The target, a DUF2190 domain-containing protein from Pseudomonadota: MRNHGLVKTFFAAAAFEGYRIVKFGADDDTVALATAPADKSLGVVDMLGASAAGVSCDIVLTGIAEVEYGGPVTRNDDLTADAQGRAVVAASGNRIIGKAMATGVLGDIGSVLLDRGVAA

The starting binder, a 90-residue minibinder: SKKERYINYAKEMKQYYVERKRLLLENFDEDDEDDQRDLRTLRERIKEADKVIKILEEHFDDEELVERLLREAGLESYYPAIRHHLRNLQ

Backbone model:
């Protein structure tokens, strides 16, 4: 399920695959892969990802984004980033990228309603 | 067929960028550098998708040739992206 709201172009700090959770890089116009539940996640890169550092990539900032799951996810779970920028179920205190819109398993291209926060 | 599924997804990618461009232009600010960057990127994505579609239509049966042609055009990310997306569909 996909219904993007705001999508903006950023420069990539490194190569990463599509459908991954990203955070700000070193500059206002740069994003890097989110790799931990504590990362202040910004959004989700579209299906093209980034092929190298310095290339333009398209980041979904609002709405419903497609995101790769990093483990089992149930609809309505709060989602956070794993070490590879995939969406996994958040534990209490983790940063949240959003709410799962579909149930799925490791490797699925799942769905997230972007709603940044902290898991209860 | 696999070929048809790959080409259809590449066409879906193109239409996604076409629709994003249409929405951007509805409230486009010519003096805003962020809007200008987004428009340049979307125009480029549409041209890229057209080239990917053509390469797939002409050469799909020769995977090495497809990958080489995409790499030479700077479009190497497209083939893995299509393959990744279609791996999870059935």
């Amino acid at each position: 399920m996909r219904n993007h709201g705001l999508v903006k172009t950023f420069f990539a700090a490194a190569a990463f695959e599509g459908y991954r959770i990203v955070k700000f890089g070193a500059d206002d116009d740069t994003v890097a892969l989110a790799t931990a539940p504590a990362d202040k996640s910004l959004g989700v890169v579209d299906m093209l990802g980034a092929s190298a550092a310095g290339v333009s990539c398209d980041i979904v900032l609002t709405g419903i984004a497609e995101v790769e799951y990093g483990g089992p996810v149930t609809r309505n779970d709060d989602l956070t980033a794993d070490a590879q920028g995939r969406a996994v179920v958040a534990a209490s205190g983790n940063r949240i990228i959003g709410k799962a819109m579909a149930t799925g398993v490791l490797g699925d291209i799942g769905s997230v309603l972007l709603d940044r926060g902290v898991a209860a | 067929s696999k070929k048809e599924r790959y080409i259809n997804y590449a066409k879906e990618m193109k239409q996604y960028y076409v629709e994003r461009k249409r929405l951007l232009l509805e409230n486009f600010d010519e003096d805003d550098e962020d809007d200008q960057r987004d428009l340049r990127t979307l125009r480029e994505r549409i041209k890229e998708a057209d080239k990917v579609i053509k390469i797939l239509e002409e050469h799909f049966d020769d995977e090495e040739l497809v990958e080489r042609l995409l790499r030479e055009a700077g479009l190497e990310s497209y083939y893995p992206a299509i393959r990744h997306h279609l791996r999870n569909l059935q």

The site consists mostly of strand residues, including the target's His4, Val7, Lys8, Thr9, Tyr19, Ser56, Asp58 and Ile109, along with a loop bearing Asp46, Met47 and Leu48. The binder meets it with helices 1, 2 and 4. All structures and binding effects described here are computed, not measured in a laboratory.

## Variant 1: positions 37 and 45

We begin with Arg37Phe and Arg45Tyr, and predicted affinity worsens sharply. In helix 2, Arg37 rests against the target's Thr9, while Arg45 lies along Leu48, hydrogen-bonds to the Ser56 backbone and forms a salt bridge with Asp58. Neither aromatic replacement can supply that positive charge. The variant has no reliable modelled placement, so its new contacts are unknown.

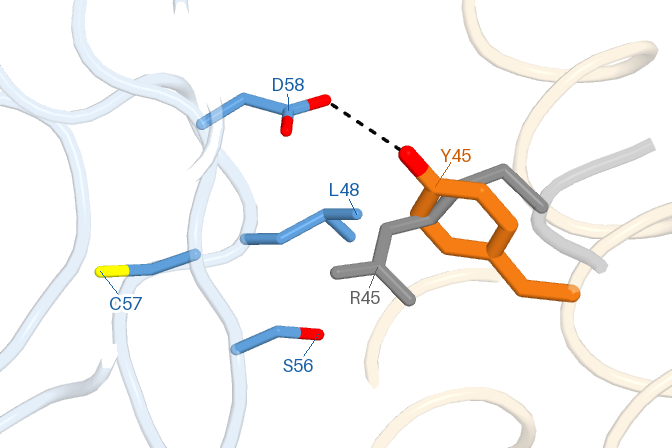
Arg45Tyr near Leu48, Ser56 and Asp58, with the old side chain gray, the new one orange and target residues blue. Each close-up shows one of several predicted models, with close polar atoms joined by dashes; a bond that most other predictions lack is treated as absent in the text.

## Variant 2: positions 87 and 88

In this binder, Arg87Leu with Asn88Pro greatly reduces predicted binding. The original helix 4 residues only graze the target around Gly107 to Ile109, and the variant cannot be placed with confidence. Such light contacts explain little, but proline lacks a backbone NH and may disrupt the helix.

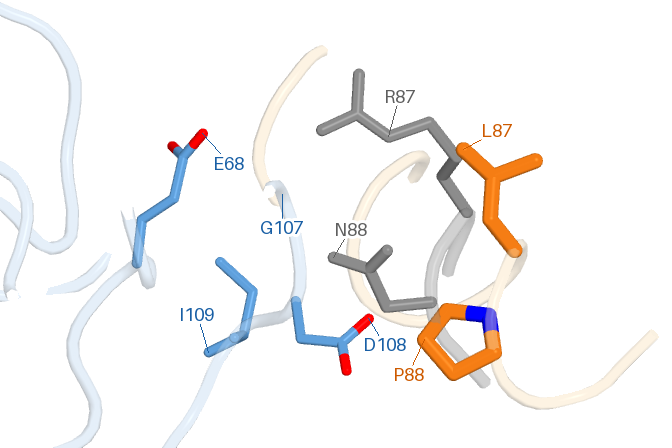
Arg87Leu and Asn88Pro near the target's Glu68, Gly107, Asp108 and Ile109.

## Variant 3: positions 9 and 45

Adding Tyr9Asn and Arg45Met is expected to make binding much weaker, and the binding geometry becomes uncertain. The binder's Tyr9 only brushes the target's Tyr19 and Met47. Methionine at 45 offers a long, flexible chain but no charge for Asp58. That missing salt bridge is a plausible cause, shared with variant 1, though neither variant isolates it.

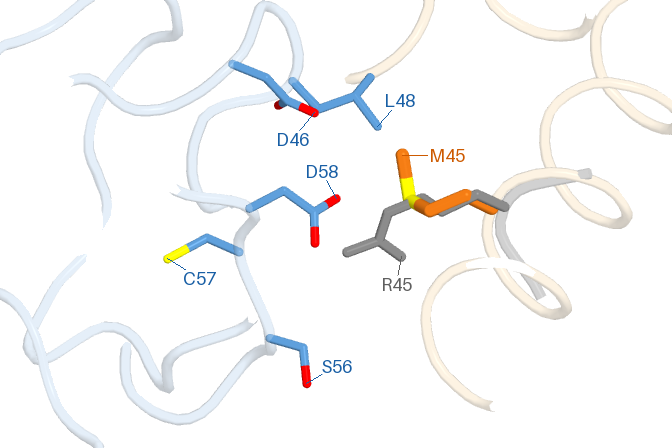
Arg45Met laid onto the earlier design's pose, near the target's Leu48, Ser56 and Asp58.

## Variant 4: positions 16 and 20

With Tyr16Leu and Arg20Met, the binder is predicted to bind far less avidly. In helix 1, Tyr16 contacts the target's Arg2, His4 and Met47 and hydrogen-bonds to His4. Arg20 covers Val7 and pairs with Asp58. The nonpolar replacements can reproduce neither the hydrogen bond nor the salt bridge, and no convincing complex emerges.

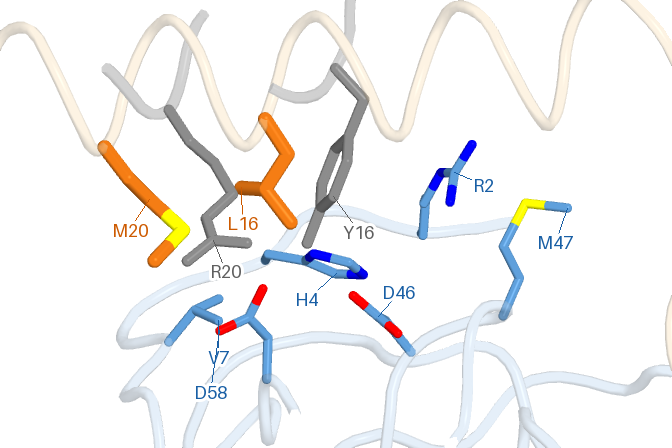
Tyr16Leu and Arg20Met near the target's Arg2, His4, Val7, Met47 and Asp58.

## Variant 5: position 80

Next comes Pro80Asn, and predicted affinity improves. Neither residue makes lasting contact with the target, and the binder's Arg37 even loses its contact with Thr9, so the interface does not explain the gain. Removing proline may let helix 4 settle more favorably. This variant becomes the working design.

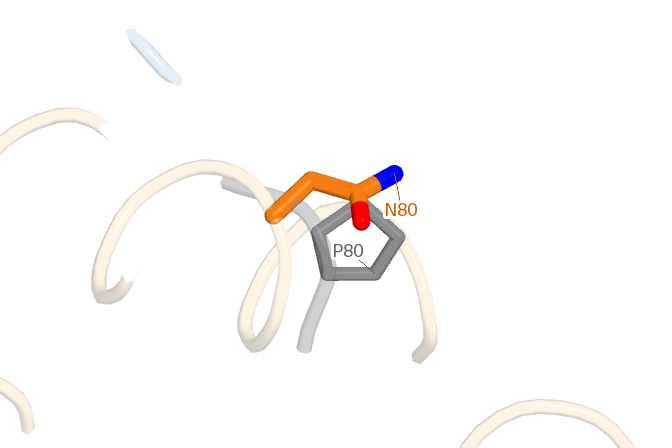
Pro80Asn, with no target residue close enough to be drawn.

## Variant 6: positions 13 and 41

Met13Ile with Thr41His greatly boosts predicted binding. Met13 touches the target's Met47 and Leu48, whereas Ile13 keeps only Met47. In helix 2, Thr41 reaches just Thr9, but His41 extends across Thr9, Ser56, Cys57 and Asp58, hydrogen-bonding to Ser56 and Asp58. A larger polar ring seems well suited to this polar strand surface, although the substitutions are not tested separately.

Elsewhere, the binder's Tyr17 gains a hydrogen bond to Asp58, Arg37 returns to Thr9, and Arg45 releases the Ser56 backbone. Both substitutions are carried forward.

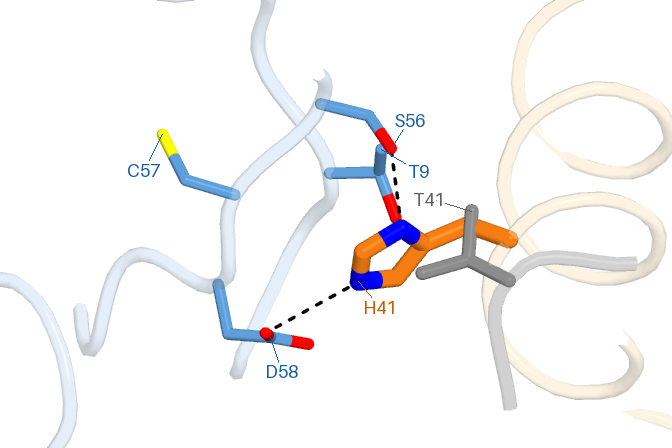
Thr41His beside the target's Thr9, Ser56, Cys57 and Asp58.

## Variant 7: positions 84 and 88

Introducing His84Gln and Asn88Gln is expected to make binding tighter. Gln84 preserves the histidine's contacts with the target's Tyr19 and Ile109. Asn88 merely skims Ile109, while Gln88 sits against it and hydrogen-bonds to its backbone. The extra methylene probably brings the amide within reach, though either change could contribute. Both join the working design.

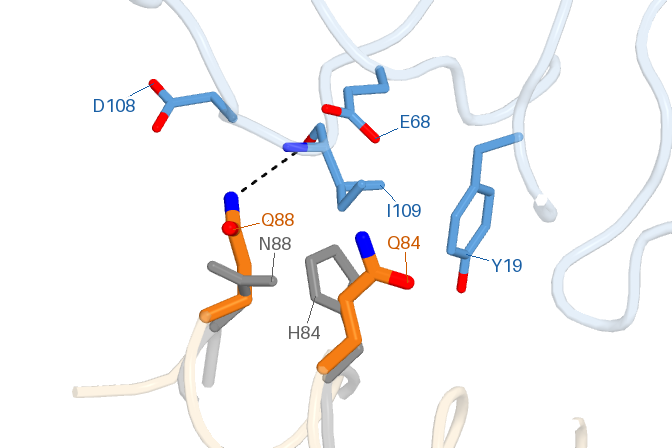
His84Gln and Asn88Gln near the target's Tyr19, Glu68, Asp108 and Ile109.

## Variant 8: positions 20 and 37

With Arg20Phe and Arg37Pro, the binder is expected to hold the target far less tightly. Phe20 touches the target's Val7 and Asp58 but cannot form the salt bridge. Arg37, which by now contacts Thr9 and Phe11 and bonds to the Thr9 backbone, gives way to a proline with no stable contact. The binder's Asp38 also loses its hydrogen bonds to Thr9, perhaps because proline distorts helix 2.

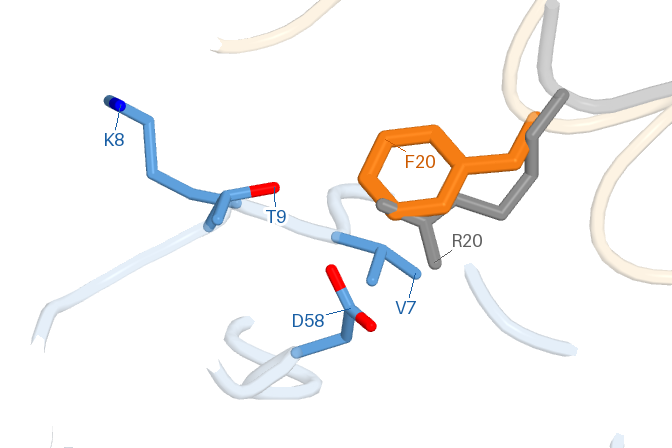
Arg20Phe near the target's Val7, Lys8, Thr9 and Asp58.

## Variant 9: positions 17 and 78

For Tyr17Met with Tyr78Arg, predicted affinity drops steeply. Tyr17 lies against the target's Leu48 and hydrogen-bonds to Asp46 and Asp58. Met17 has no hydroxyl and only grazes these residues. Arg78 keeps the old contact with Leu48, so position 17 is the likelier cause, although the binder's Ile13, Arg37 and Asp38 also lose contacts.

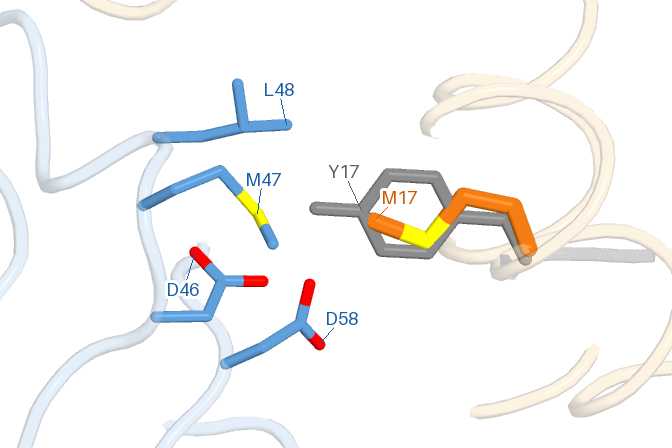
Tyr17Met near the target's Asp46, Met47, Leu48 and Asp58.

## Variant 10: positions 38 and 78

Asp38Asn with Tyr78Phe strongly reduces predicted binding. Asp38 forms a salt bridge with the target's Lys8 and hydrogen-bonds to both the side chain and the backbone of Thr9. Neutral Asn38 retains only the side-chain bond, and the binder's His41 loses its bond to Ser56 and its contact with Cys57. Phe78 still meets Leu48, which points toward the missing charge at 38 without proving it.

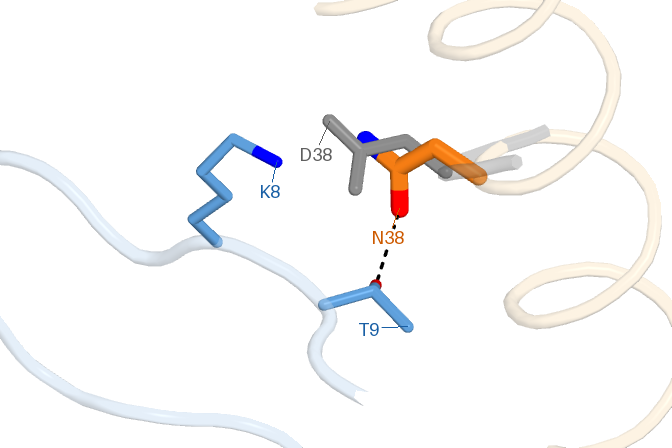
Asp38Asn beside the target's Lys8 and Thr9.

## Variant 11: positions 20 and 37

Adding Arg20Gln and Arg37His is expected to make binding weaker. Gln20 stays on the target's Val7 but gives up the Asp58 salt bridge. His37 keeps Thr9 and Phe11, trading the Thr9 backbone bond for one to Ser56, while the binder's His41 loses its own bond to Ser56. The decline is milder than in variant 8, possibly because these polar residues preserve more contacts.

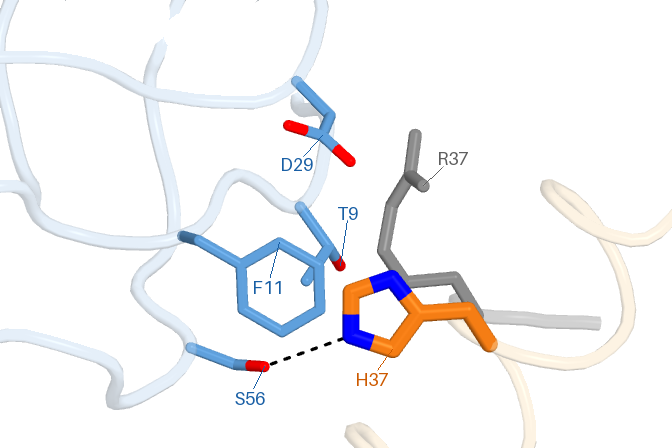
Arg37His near the target's Thr9, Phe11, Asp29 and Ser56.

## Variant 12: position 38

With Asp38Thr alone, the binder is predicted to bind less avidly. Threonine loses the salt bridge to the target's Lys8 and hardly reaches Thr9. The binder's Arg37 now sits close to Lys8, like charge against like, and His41 again loses its Ser56 bond and Cys57 contact. Together with variant 10, this suggests that the carboxylate both anchors helix 2 and offsets nearby positive charge.

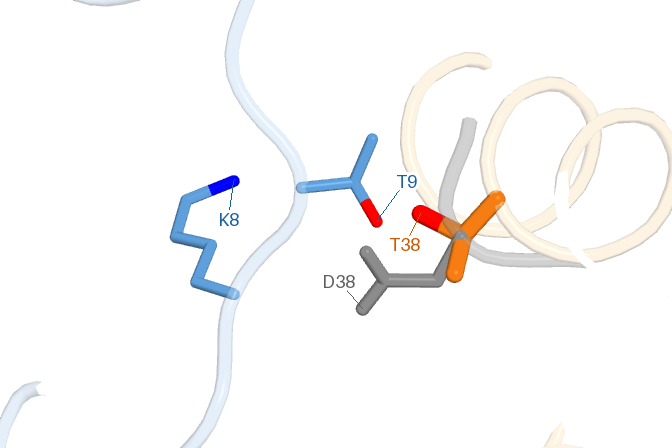
Asp38Thr beside the target's Lys8 and Thr9.

## Variant 13: positions 28 and 61

For Phe28Tyr with Asp61Gly, predicted affinity is roughly maintained. Both positions lie in binder loops and make no persistent target contact before or after. The working design stays as it is.

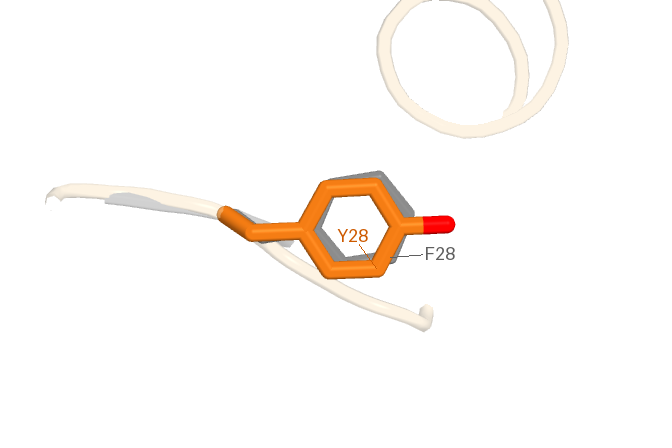
Phe28Tyr, with no target residue near enough to be drawn.

## Variant 14: positions 62 and 78

Asp62Ser with Tyr78Trp does not appreciably alter predicted binding. Loop position 62 remains off the interface, and tryptophan rests against the target's Leu48 as tyrosine does. Neither substitution is kept.

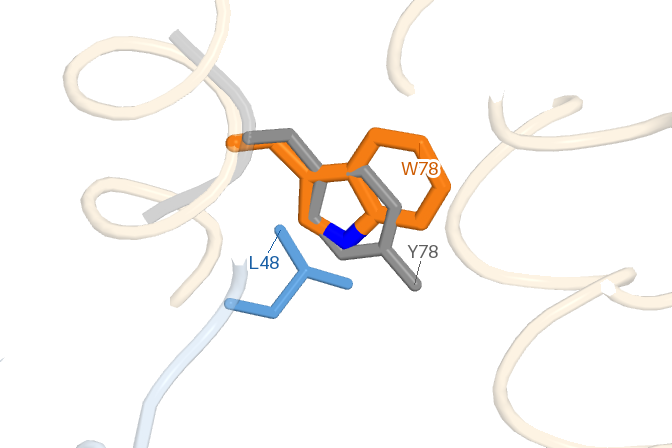
Tyr78Trp beside the target's Leu48.

## Variant 15: position 78

Adding Tyr78Trp by itself leaves computed binding about the same. The Leu48 contact persists, and the larger ring finds no new partner. This result also argues against two opposing effects cancelling in variant 14. The working design retains tyrosine.

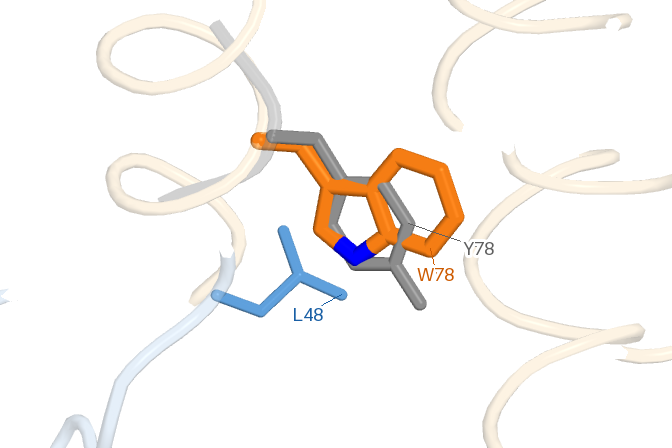
Tyr78Trp as a single substitution, next to the target's Leu48.

## Variant 16: position 52

With Val52Ala, the binder is expected to bind much as before. Neither side chain at this helix 2 position engages the target, and the substitution is not adopted.

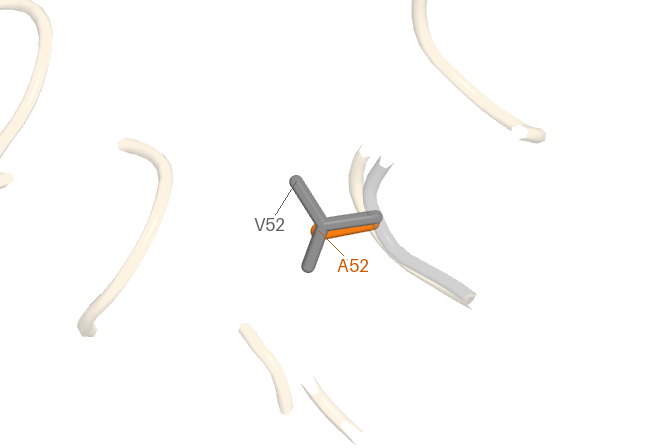
Val52Ala, with no target residue within drawing range.

## What this target favors

The best design overall is variant 7, carrying Met13Ile, Thr41His, Pro80Asn, His84Gln and Asn88Gln: SKKERYINYAKEIKQYYVERKRLLLENFDEDDEDDQRDLRHLRERIKEADKVIKILEEHFDDEELVERLLREAGLESYYNAIRQHLRQLQ

Its interface is modelled with confidence, and it is predicted to bind far better than the starting binder.

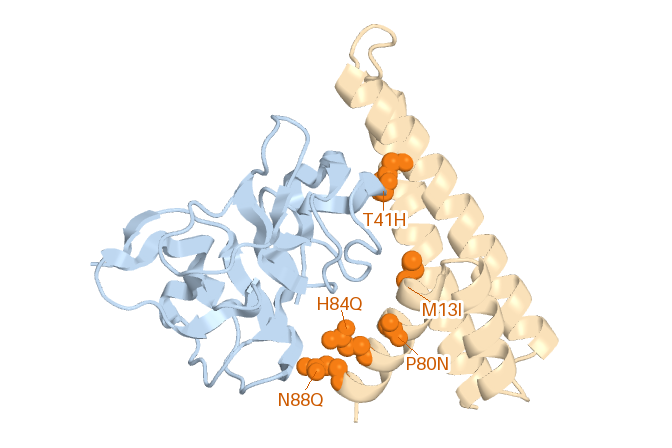
The final complex, with the target pale blue, the binder pale orange and side chains that differ from the start as orange spheres.

The predictions favor a polar network around the target's Asp58: arginines at binder positions 20 and 45 for salt bridges, with Tyr17 and His41 for hydrogen bonds. They also favor a carboxylate at 38 facing Lys8 and Thr9, with Arg37 alongside. Position 38 is tested alone, whereas the others are inferred from paired substitutions.

Around this network, the favored design has binder Tyr16 bonding to the target's His4, nonpolar Ile13 and Ala81 against Met47, and tyrosine or tryptophan at 78 against Leu48. Glutamines at 84 and 88 meet Ile109, the latter reaching its backbone.

The predictions argue against neutralizing the salt-bridging residues, replacing the hydrogen-bonding tyrosines with nonpolar side chains, or placing proline in the helices that face the target.